# Side-chain replacements at a nanobody interface with FlgN

An alanine on one helix of the FlgN protein from Gaiella occulta forms the hub of the site examined here. Though it offers only a methyl group, side chains from both CDR1 and CDR2 of a designed nanobody converge on it. Beyond it, a proline-glycine loop leads into a helix bearing acidic residues.

Target sequence: MGQDVSAAALAGHLASQVELQRKLLSLAHAEEEALRRGDLRALRTITAEQEGAVLDGARLERARADEALRLCEQLGLGPDASAAELAAALPGDEGDGLEQAAAELRALVAELLDLNRRNRSLIEQELGTIDHLVRGVILGQASRTDDARALPPAPPRLVDREA

Starting nanobody: QVQLVESGGGLVQAGGSLRLSCAASGFILGDGVLRWYRQAPGKEREWVAAILASGDRGYYADSVKGRFTISRDNAKNTVYLQMNSLKPEDTAVYYCNVSQTDPLYRFHKYWGQGTQVTVSA

The predicted pose of the binder on its target:
């Protein structure tokens, strides 16, 4: 009874993490599309949603960690036991939900990391392009004027700001 | 493609011992969980023991603690169940089960076809 409730509770927290990662993956796909079309307003909205999801993730991780620690103590395992270790220590198939949720979470995180790496590369390309354009304008203006007190405007941030 | 084949079952007198083997073919590595189940006639399948593919600690149902030992030999891709002090109540078809995540992060469960253990009074 108590072990069944604890394992089910942990599986529930992992399922919530899976849904959060699905949301983050959806936001990362929307981010990629917005970067490709230069839609800075969409990027601002997406970034705000991503920040909210990060805060939700911290709450979900605390709940998961608390329940996992409780289950580890009940099963006589170290506090860092993996989902597979917890599943092995549980009777019968009581750990199947944990194993399945952990596997799904790993797959989503791997996909998200790949997509975030690609999006970071797109942002870095945009920042490099803007930096070259700003330097060209500044150097051209400075070359045509003898007044060194003319100050250029601060360069814009590439994608996280409304233009 | 992963296939599990149990062996080592048979007829034994109460108080005797048997060693069951579960040989895997296809390929099983990583963070899998290997389990033994049993099913007596007219009863539901019952979990008996578990071990991580990557670990040495066995976990047991209360009904078999102290009498059964689960172990593994990863070089042979085989899981064992040493059954000592057997009782007529241990009579059942014994099944091997593996659950694991493949390198593409897909979760799989595999079952063997079972081996009969009969313990006579």
């Amino acid at each position: 009874m108590g072990q069944d409730v604890s394992a089910a509770a942990l599986a529930g927290h992992l399922a919530s993490q899976v849904e959060l990662q699905r949301k983050l993956l959806s936001l990362a796909h929307a981010e990629e599309e917005a970067l490709r079309r230069g839609d800075l307003r969409a990027l601002r909205t997406i970034t705000a949603e991503q920040e909210g999801a990060v805060l939700d993730g911290a709450r979900l991780e605390r709940a998961r960690a608390d329940e996992a620690l409780r289950l580890c103590e009940q099963l006589g395992l170290g506090p860092d036991a993996s989902a597979a270790e917890l599943a092995a220590a549980l009777p019968g198939d009581e750990g199947d939900g944990l194993e399945q949720a952990a596997a799904e979470l790993r797959a989503l995180v791997a996909e998200l990391l790949d997509l975030n790496r690609r999006n970071r590369s797109l942002i870095e390309q945009e920042l490099g392009t803007i930096d070259h354009l700003v330097r060209g304008v500044i150097l051209g203006q400075a070359s045509r004027t003898d007044d060194a007190r003319a100050l250029p405007p601060a360069p814009p941030r590439l994608v996280d700001r409304e233009a | 493609q992963v296939q599990l084949v149990e062996s080592g079952g048979g007829l034994v007198q109460a108080g005797g011992s048997l060693r069951l083997s579960c040989a895997a073919s296809g390929f099983i590595l990583g963070d899998g969980v290997l389990r033994w189940y049993r099913q007596a006639p007219g009863k539901e399948r019952e979990w008996v023991a578990a071990i991580l593919a990557s670990g040495d600690r066995g976990y047991y149902a209360d009904s078999v603690k102290g009498r059964f030992t689960i172990s593994r030999d990863n070089a042979k891709n085989t899981v064992y169940l040493q059954m000592n002090s057997l009782k007529p109540e241990d009579t059942a078809v014994y099944y091997c089960n593996v659950s694991q995540t493949d390198p593409l992060y897909r979760f799989h469960k595999y079952w063997g076809q079972g081996t009969q253990v009969t313990v006579s009074a």

All structures and binding effects described here come from computation rather than measurement. Residues are numbered sequentially along each chain, without an antibody numbering scheme, making the central target alanine A88. Each variant is built from and compared with the incumbent, the best design so far.

## A50L/F107Y

Binder A50, in CDR2, rests against target A88, while F107, in CDR3, lies on target E99 and Q100. Much weaker binding is computed for A50L/F107Y, and the starting design remains the incumbent. No reliable complex emerges. Leucine may be too large for the space beside A88, or the added hydroxyl may be poorly accommodated, but the two effects cannot be separated.

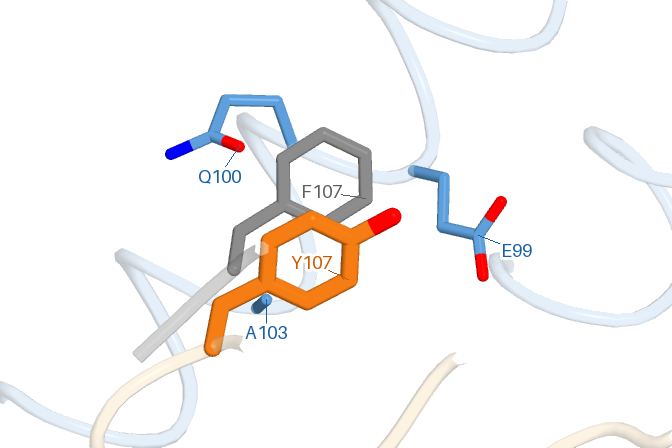
F107Y beside target E99, Q100 and A103, with the old side chain gray, the new one orange and target residues blue. Only one of the repeated predictions is pictured each time, with dashes for its possible hydrogen bonds; the text follows the consensus of the predictions, so the two can differ.

## L52I/T101V

Binder L52, in CDR2, touches target A84, E85 and A88, and T101, in CDR3, meets target A103. As far as predicted binding goes, L52I/T101V is beneficial, and it becomes the incumbent. Both positions keep their partners, although binder D31 loses its salt bridge to target R106. Valine resembles threonine with a methyl in place of the hydroxyl, which plausibly suits an alanine surface, but the gain could equally come from isoleucine.

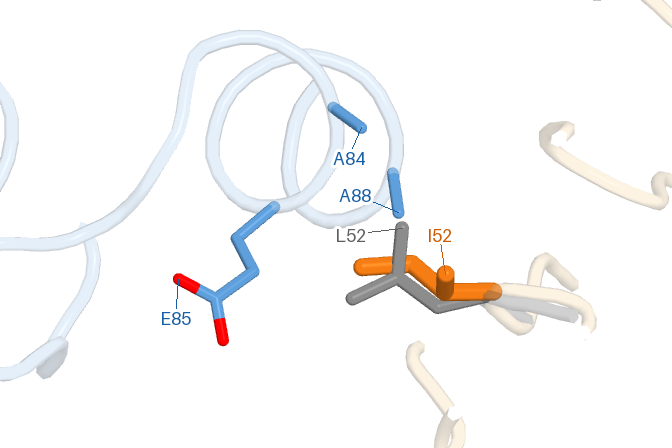
L52I beside target A84, E85 and A88.

## G30S/I52H

The binder is altered by G30S/I52H, at a CDR1 glycine with no persistent target contact and at the isoleucine covering target A84, E85 and A88. Its modelled grip is thereby tightened, and both replacements carry forward.

H52 retains A84 and E85 but leaves A88, while S30 finds no lasting partner. Packing also lapses between binder Y37 and target G92, and between binder Y59 and target L77. A polar imidazole may suit the neighbourhood of E85, and serine may restrain the loop, though the contacts alone do not explain the gain.

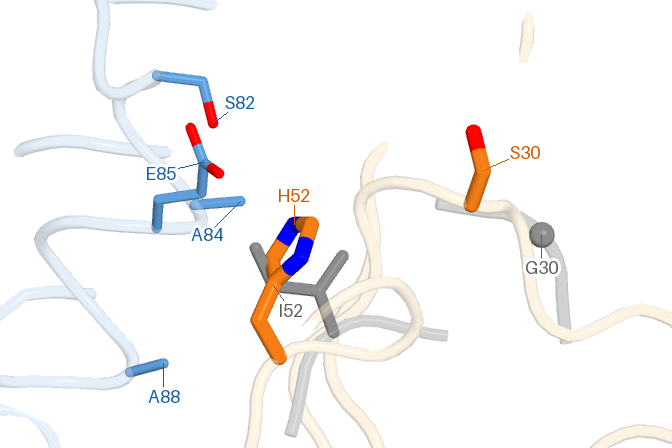
I52H and G30S with target S82, A84, E85 and A88.

## G32A/L104A

Neither binder G32, in CDR1, nor L104, in CDR3, engages the target consistently. With G32A/L104A, affinity is expected to increase, and this variant becomes the incumbent. Neither alanine makes a stable contact, so the benefit is presumably indirect, perhaps from a less flexible CDR1 or the removal of an unused hydrophobic side chain.

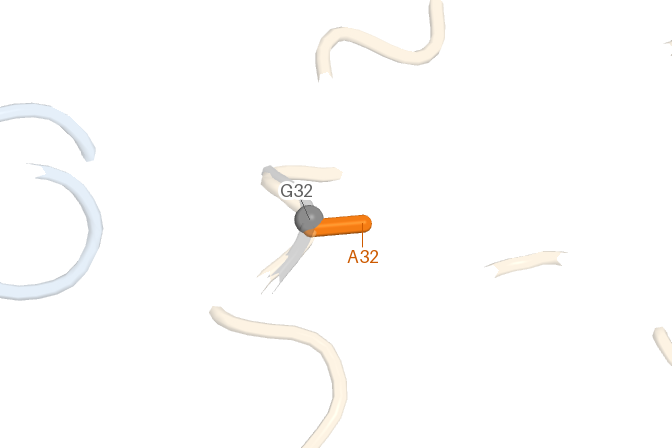
G32A, with no target residue near enough to be drawn.

## V33G/R57F

Binder V33, in CDR1, sits against target A84 and A88. R57, in CDR2, initially hydrogen-bonded to the target backbone at G76, now bonds to it at L75. When it comes to V33G/R57F, predicted binding gets far worse, and the incumbent stands. The nanobody cannot be placed with confidence. Glycine removes the side chain covering the alanines, and a phenyl ring cannot donate arginine's hydrogen bond, so either could be responsible.

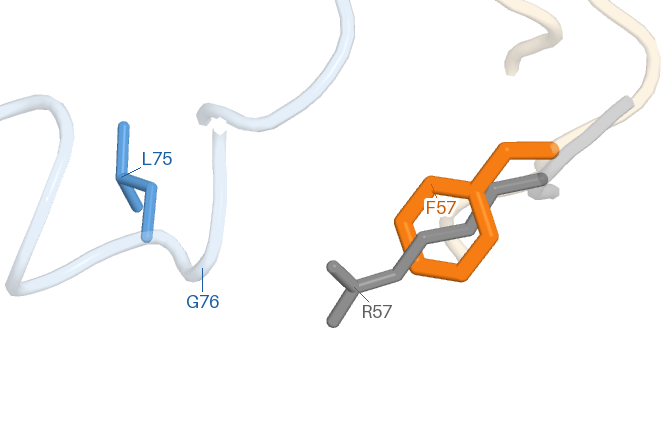
R57F, superimposed on the earlier design's pose, near target L75 and G76.

## F107L/K109N

In the incumbent's CDR3, F107 spans target D96, E99 and Q100, while K109 lies against D96 and forms a salt bridge with it. With F107L/K109N, the binder is predicted to bind far less avidly, and the pair is discarded. Its bound arrangement is uncertain. Leucine lacks the broad face of the ring and asparagine lacks the charge, which probably weakens the hold on the acidic helix.

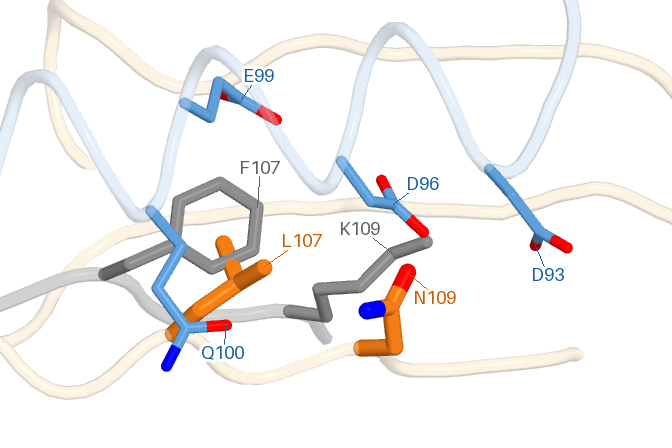
F107L and K109N with target D93, D96, E99 and Q100.

## Y59I/F107I

Binder Y59, in CDR2, covers target A88 and A89, and F107 rests on target D96, E99 and Q100. The computed result for Y59I/F107I is much weaker binding, leaving the incumbent unchanged. No dependable pose is obtained. A short, branched side chain may substitute poorly for a flat ring lying along a helix. Tyrosine, leucine and isoleucine at position 107 all accompany large losses, although each arrives with another replacement.

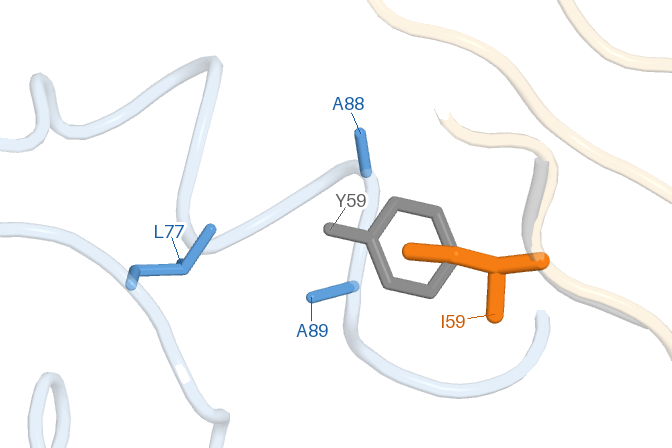
Y59I, overlaid on the earlier design's pose, with target L77, A88 and A89.

## R35N/I51M

Binder R35, in CDR1, hydrogen-bonds to the backbone of target G92, whereas I51, in CDR2, only grazes target A88. For modelled binding, R35N/I51M is severely detrimental, and it is not retained. The complex is too uncertain to yield contacts. Asparagine may be too short to reach the target loop, although methionine could also disturb the seating of CDR2.

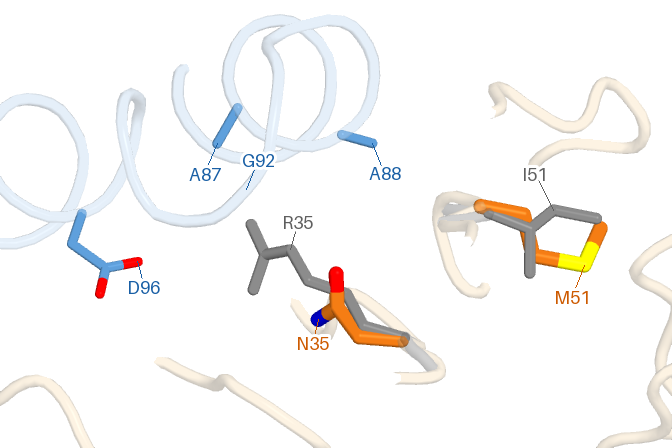
R35N and I51M, placed on the earlier design's pose, with target A87, A88, G92 and D96.

## D31Y/R35T

D31Y/R35T alters two hydrogen-bonding residues of the binder's CDR1: D31, now paired with target S82, and R35, paired with the backbone of target G92. The predicted grip is greatly loosened, and the incumbent stays. No convincing binding mode remains. Threonine, like asparagine, lacks arginine's length and charge, suggesting a shared cause, though a bulky tyrosine beside S82 may contribute.

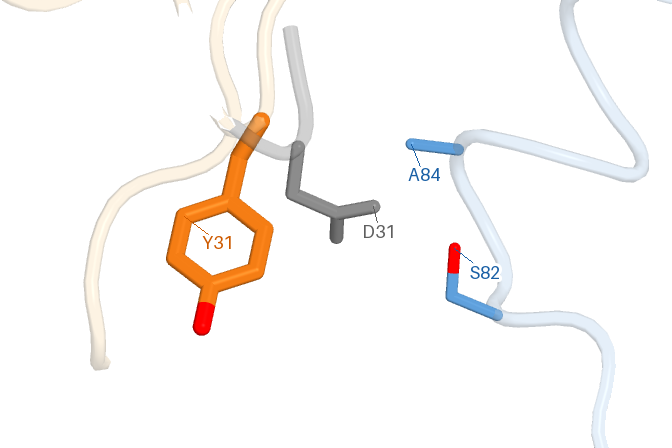
D31Y, superimposed on the earlier design's pose, near target S82 and A84.

## V33I/H52L

Binder V33 contacts target A84 and A88, and H52 contacts target A84 and E85. With V33I/H52L, affinity is expected to decrease, so neither replacement is kept.

I33 additionally reaches target A87, and L52 adds A88. Binder R35 exchanges its hydrogen bond to target G92 for one to the A87 backbone and a salt bridge with target D96. Binder Y37 again packs against G92, while binder D31 releases target S82. The added contacts may reflect a shifted fit that does not repay the lost hydrogen bonds.

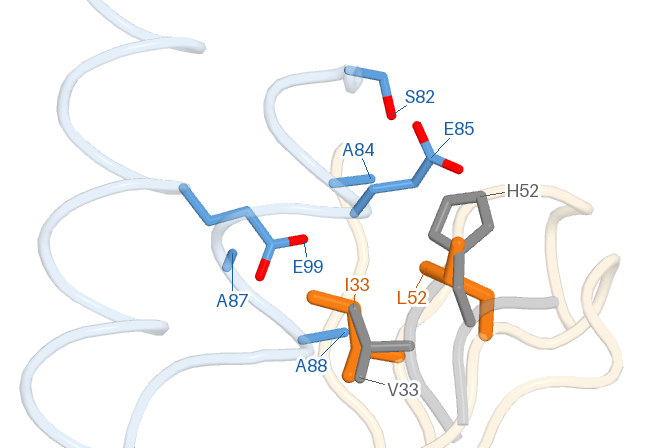
V33I and H52L with target S82, A84, E85, A87, A88 and E99.

## D31V/V101K

Binder D31 hydrogen-bonds to target S82, and V101 leans on target A103. In the case of D31V/V101K, computed binding gets much worse, and the incumbent is retained. The variant has no well-defined position on the target. Valine's side chain cannot preserve the hydrogen bond, and lysine would bring a long, charged chain to a small nonpolar patch near target R106. Either could account for the loss.

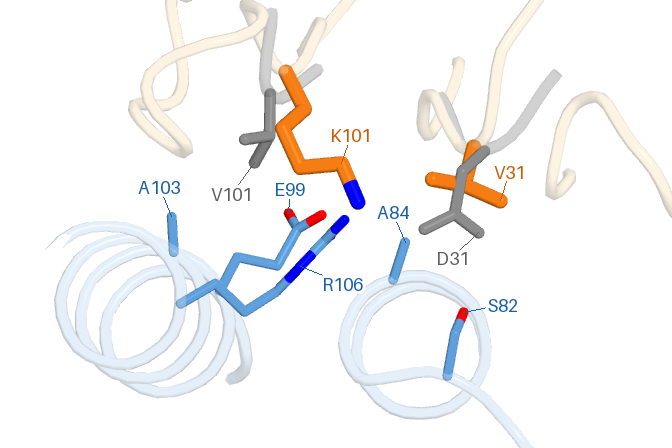
D31V and V101K, overlaid on the earlier design's pose, with target S82, A84, E99, A103 and R106.

## Y59F/K109I

Binder Y59 lies over target A88 and A89, and K109 pairs with target D96. With Y59F/K109I, the modelled nanobody binds much less avidly, and the variant is set aside.

F59 keeps both alanine contacts, but I109 has no steady partner. Binder R35 trades its bond to target G92 for a salt bridge with D96, and binder Y105 gains target A110. Loss of the lysine's charge pair is the likelier cause, consistent with F107L/K109N, although a role for the tyrosine hydroxyl is not excluded.

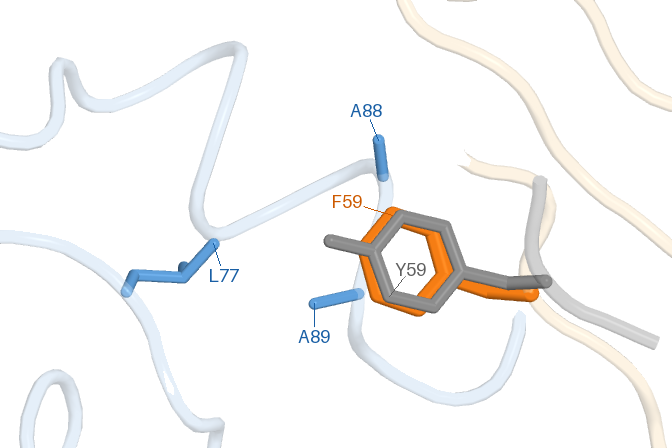
Y59F beside target L77, A88 and A89.

## V33L/S99K

Binder V33 abuts target A84 and A88, while S99, in CDR3, hydrogen-bonds to target E99. Computation gives far weaker binding for V33L/S99K, and the incumbent holds. No trustworthy interface is available. Although lysine complements glutamate in charge, it may not fit where serine already reaches. Leucine may likewise crowd the alanines, and no departure from V33, smaller or larger, has accompanied a gain.

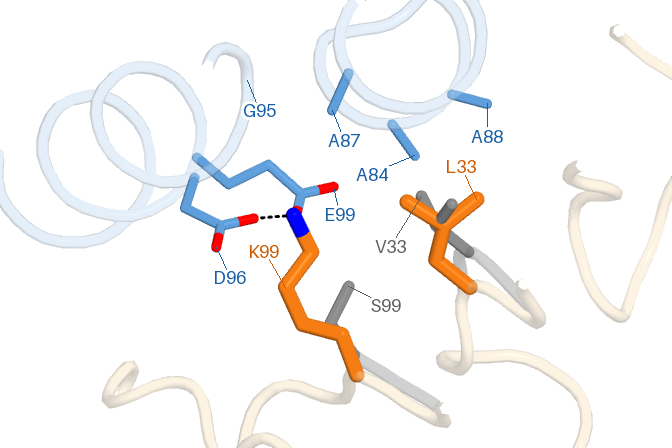
V33L and S99K with target A84, A87, A88, G95, D96 and E99.

## A50M/R57Y

Binder A50 faces target A88, and R57 bonds to the backbone of target L75. In terms of predicted binding, A50M/R57Y is strongly detrimental, and it is dropped. The binding geometry is unresolved. Methionine, like leucine earlier, may overfill the gap at position 50, while tyrosine, like phenylalanine, may be unable to reproduce arginine's flexible reach to the backbone.

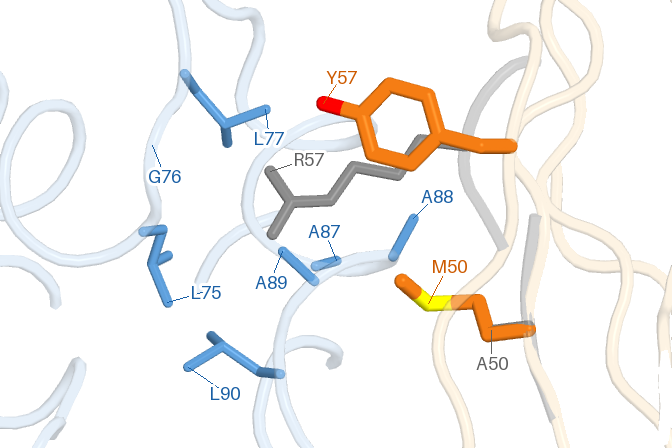
A50M and R57Y, placed on the earlier design's pose, with target L75, G76, L77, A87, A88, A89 and L90.

## A32G/H52L

A32G/H52L restores two starting residues in the binder, replacing A32, which lacks a stable target contact, and H52, which touches target A84 and E85. The computed grip is thereby loosened greatly, and the incumbent remains.

G32 makes no lasting contact, and L52 regains target A88. As in V33I/H52L, binder R35 gains target A87 and D96, binder Y37 packs against target G92, and binder D31 loses target S82. This recurrence suggests that leucine drives the rearrangement. The larger loss here may reflect the flexibility of glycine at position 32.

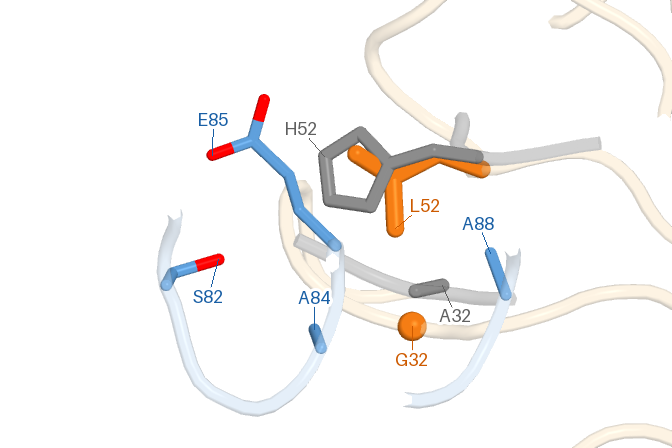
H52L and A32G with target S82, A84, E85 and A88.

## G30S/G32A/L52H/T101V/L104A

The best design overall is the incumbent established by G32A/L104A, which also carries S30, H52 and V101. It is predicted to bind far better than the starting nanobody, and its interface is modelled with confidence.

Final sequence: QVQLVESGGGLVQAGGSLRLSCAASGFILSDAVLRWYRQAPGKEREWVAAIHASGDRGYYADSVKGRFTISRDNAKNTVYLQMNSLKPEDTAVYYCNVSQVDPAYRFHKYWGQGTQVTVSA

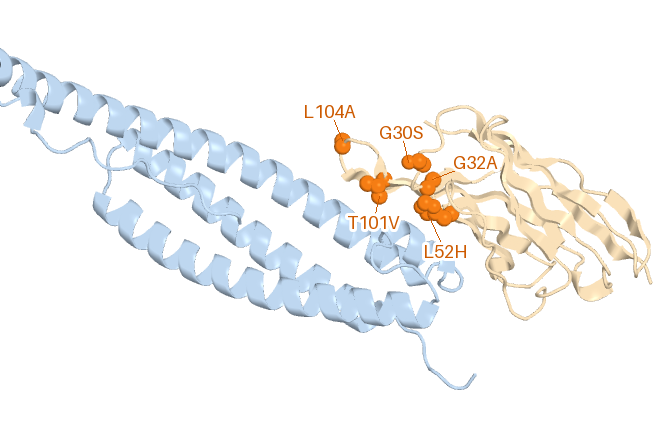
The whole final complex, with the target pale blue, the binder pale orange and side chains that differ from the start as orange spheres.

Because every variant pairs two replacements, individual preferences remain inferences. Around target A84, A88 and A89, the predictions favor compact nonpolar binder residues, V33 and A50, beside an aromatic Y59, with histidine preferred to leucine at position 52 near target E85. The target loops are met by hydrogen bonds from binder D31, R35 and R57, and by framework W47 against target P91 and G92.

Along the following target helix, the predictions favor a positive binder K109 opposite D96, a small polar S99 opposite E99, the ring of F107 across D96, E99 and Q100, and V101 on A103, with Y105 covering R106 and A107. Away from direct contact, binder S30, A32 and A104 accompany gains. The predictions disfavor enlarging binder positions 50 and 99, resizing 33, charging 101, replacing F107, or giving up the polar interactions of D31, R35, R57 and K109. Additional contacts alone are no sign of tighter predicted binding to this target.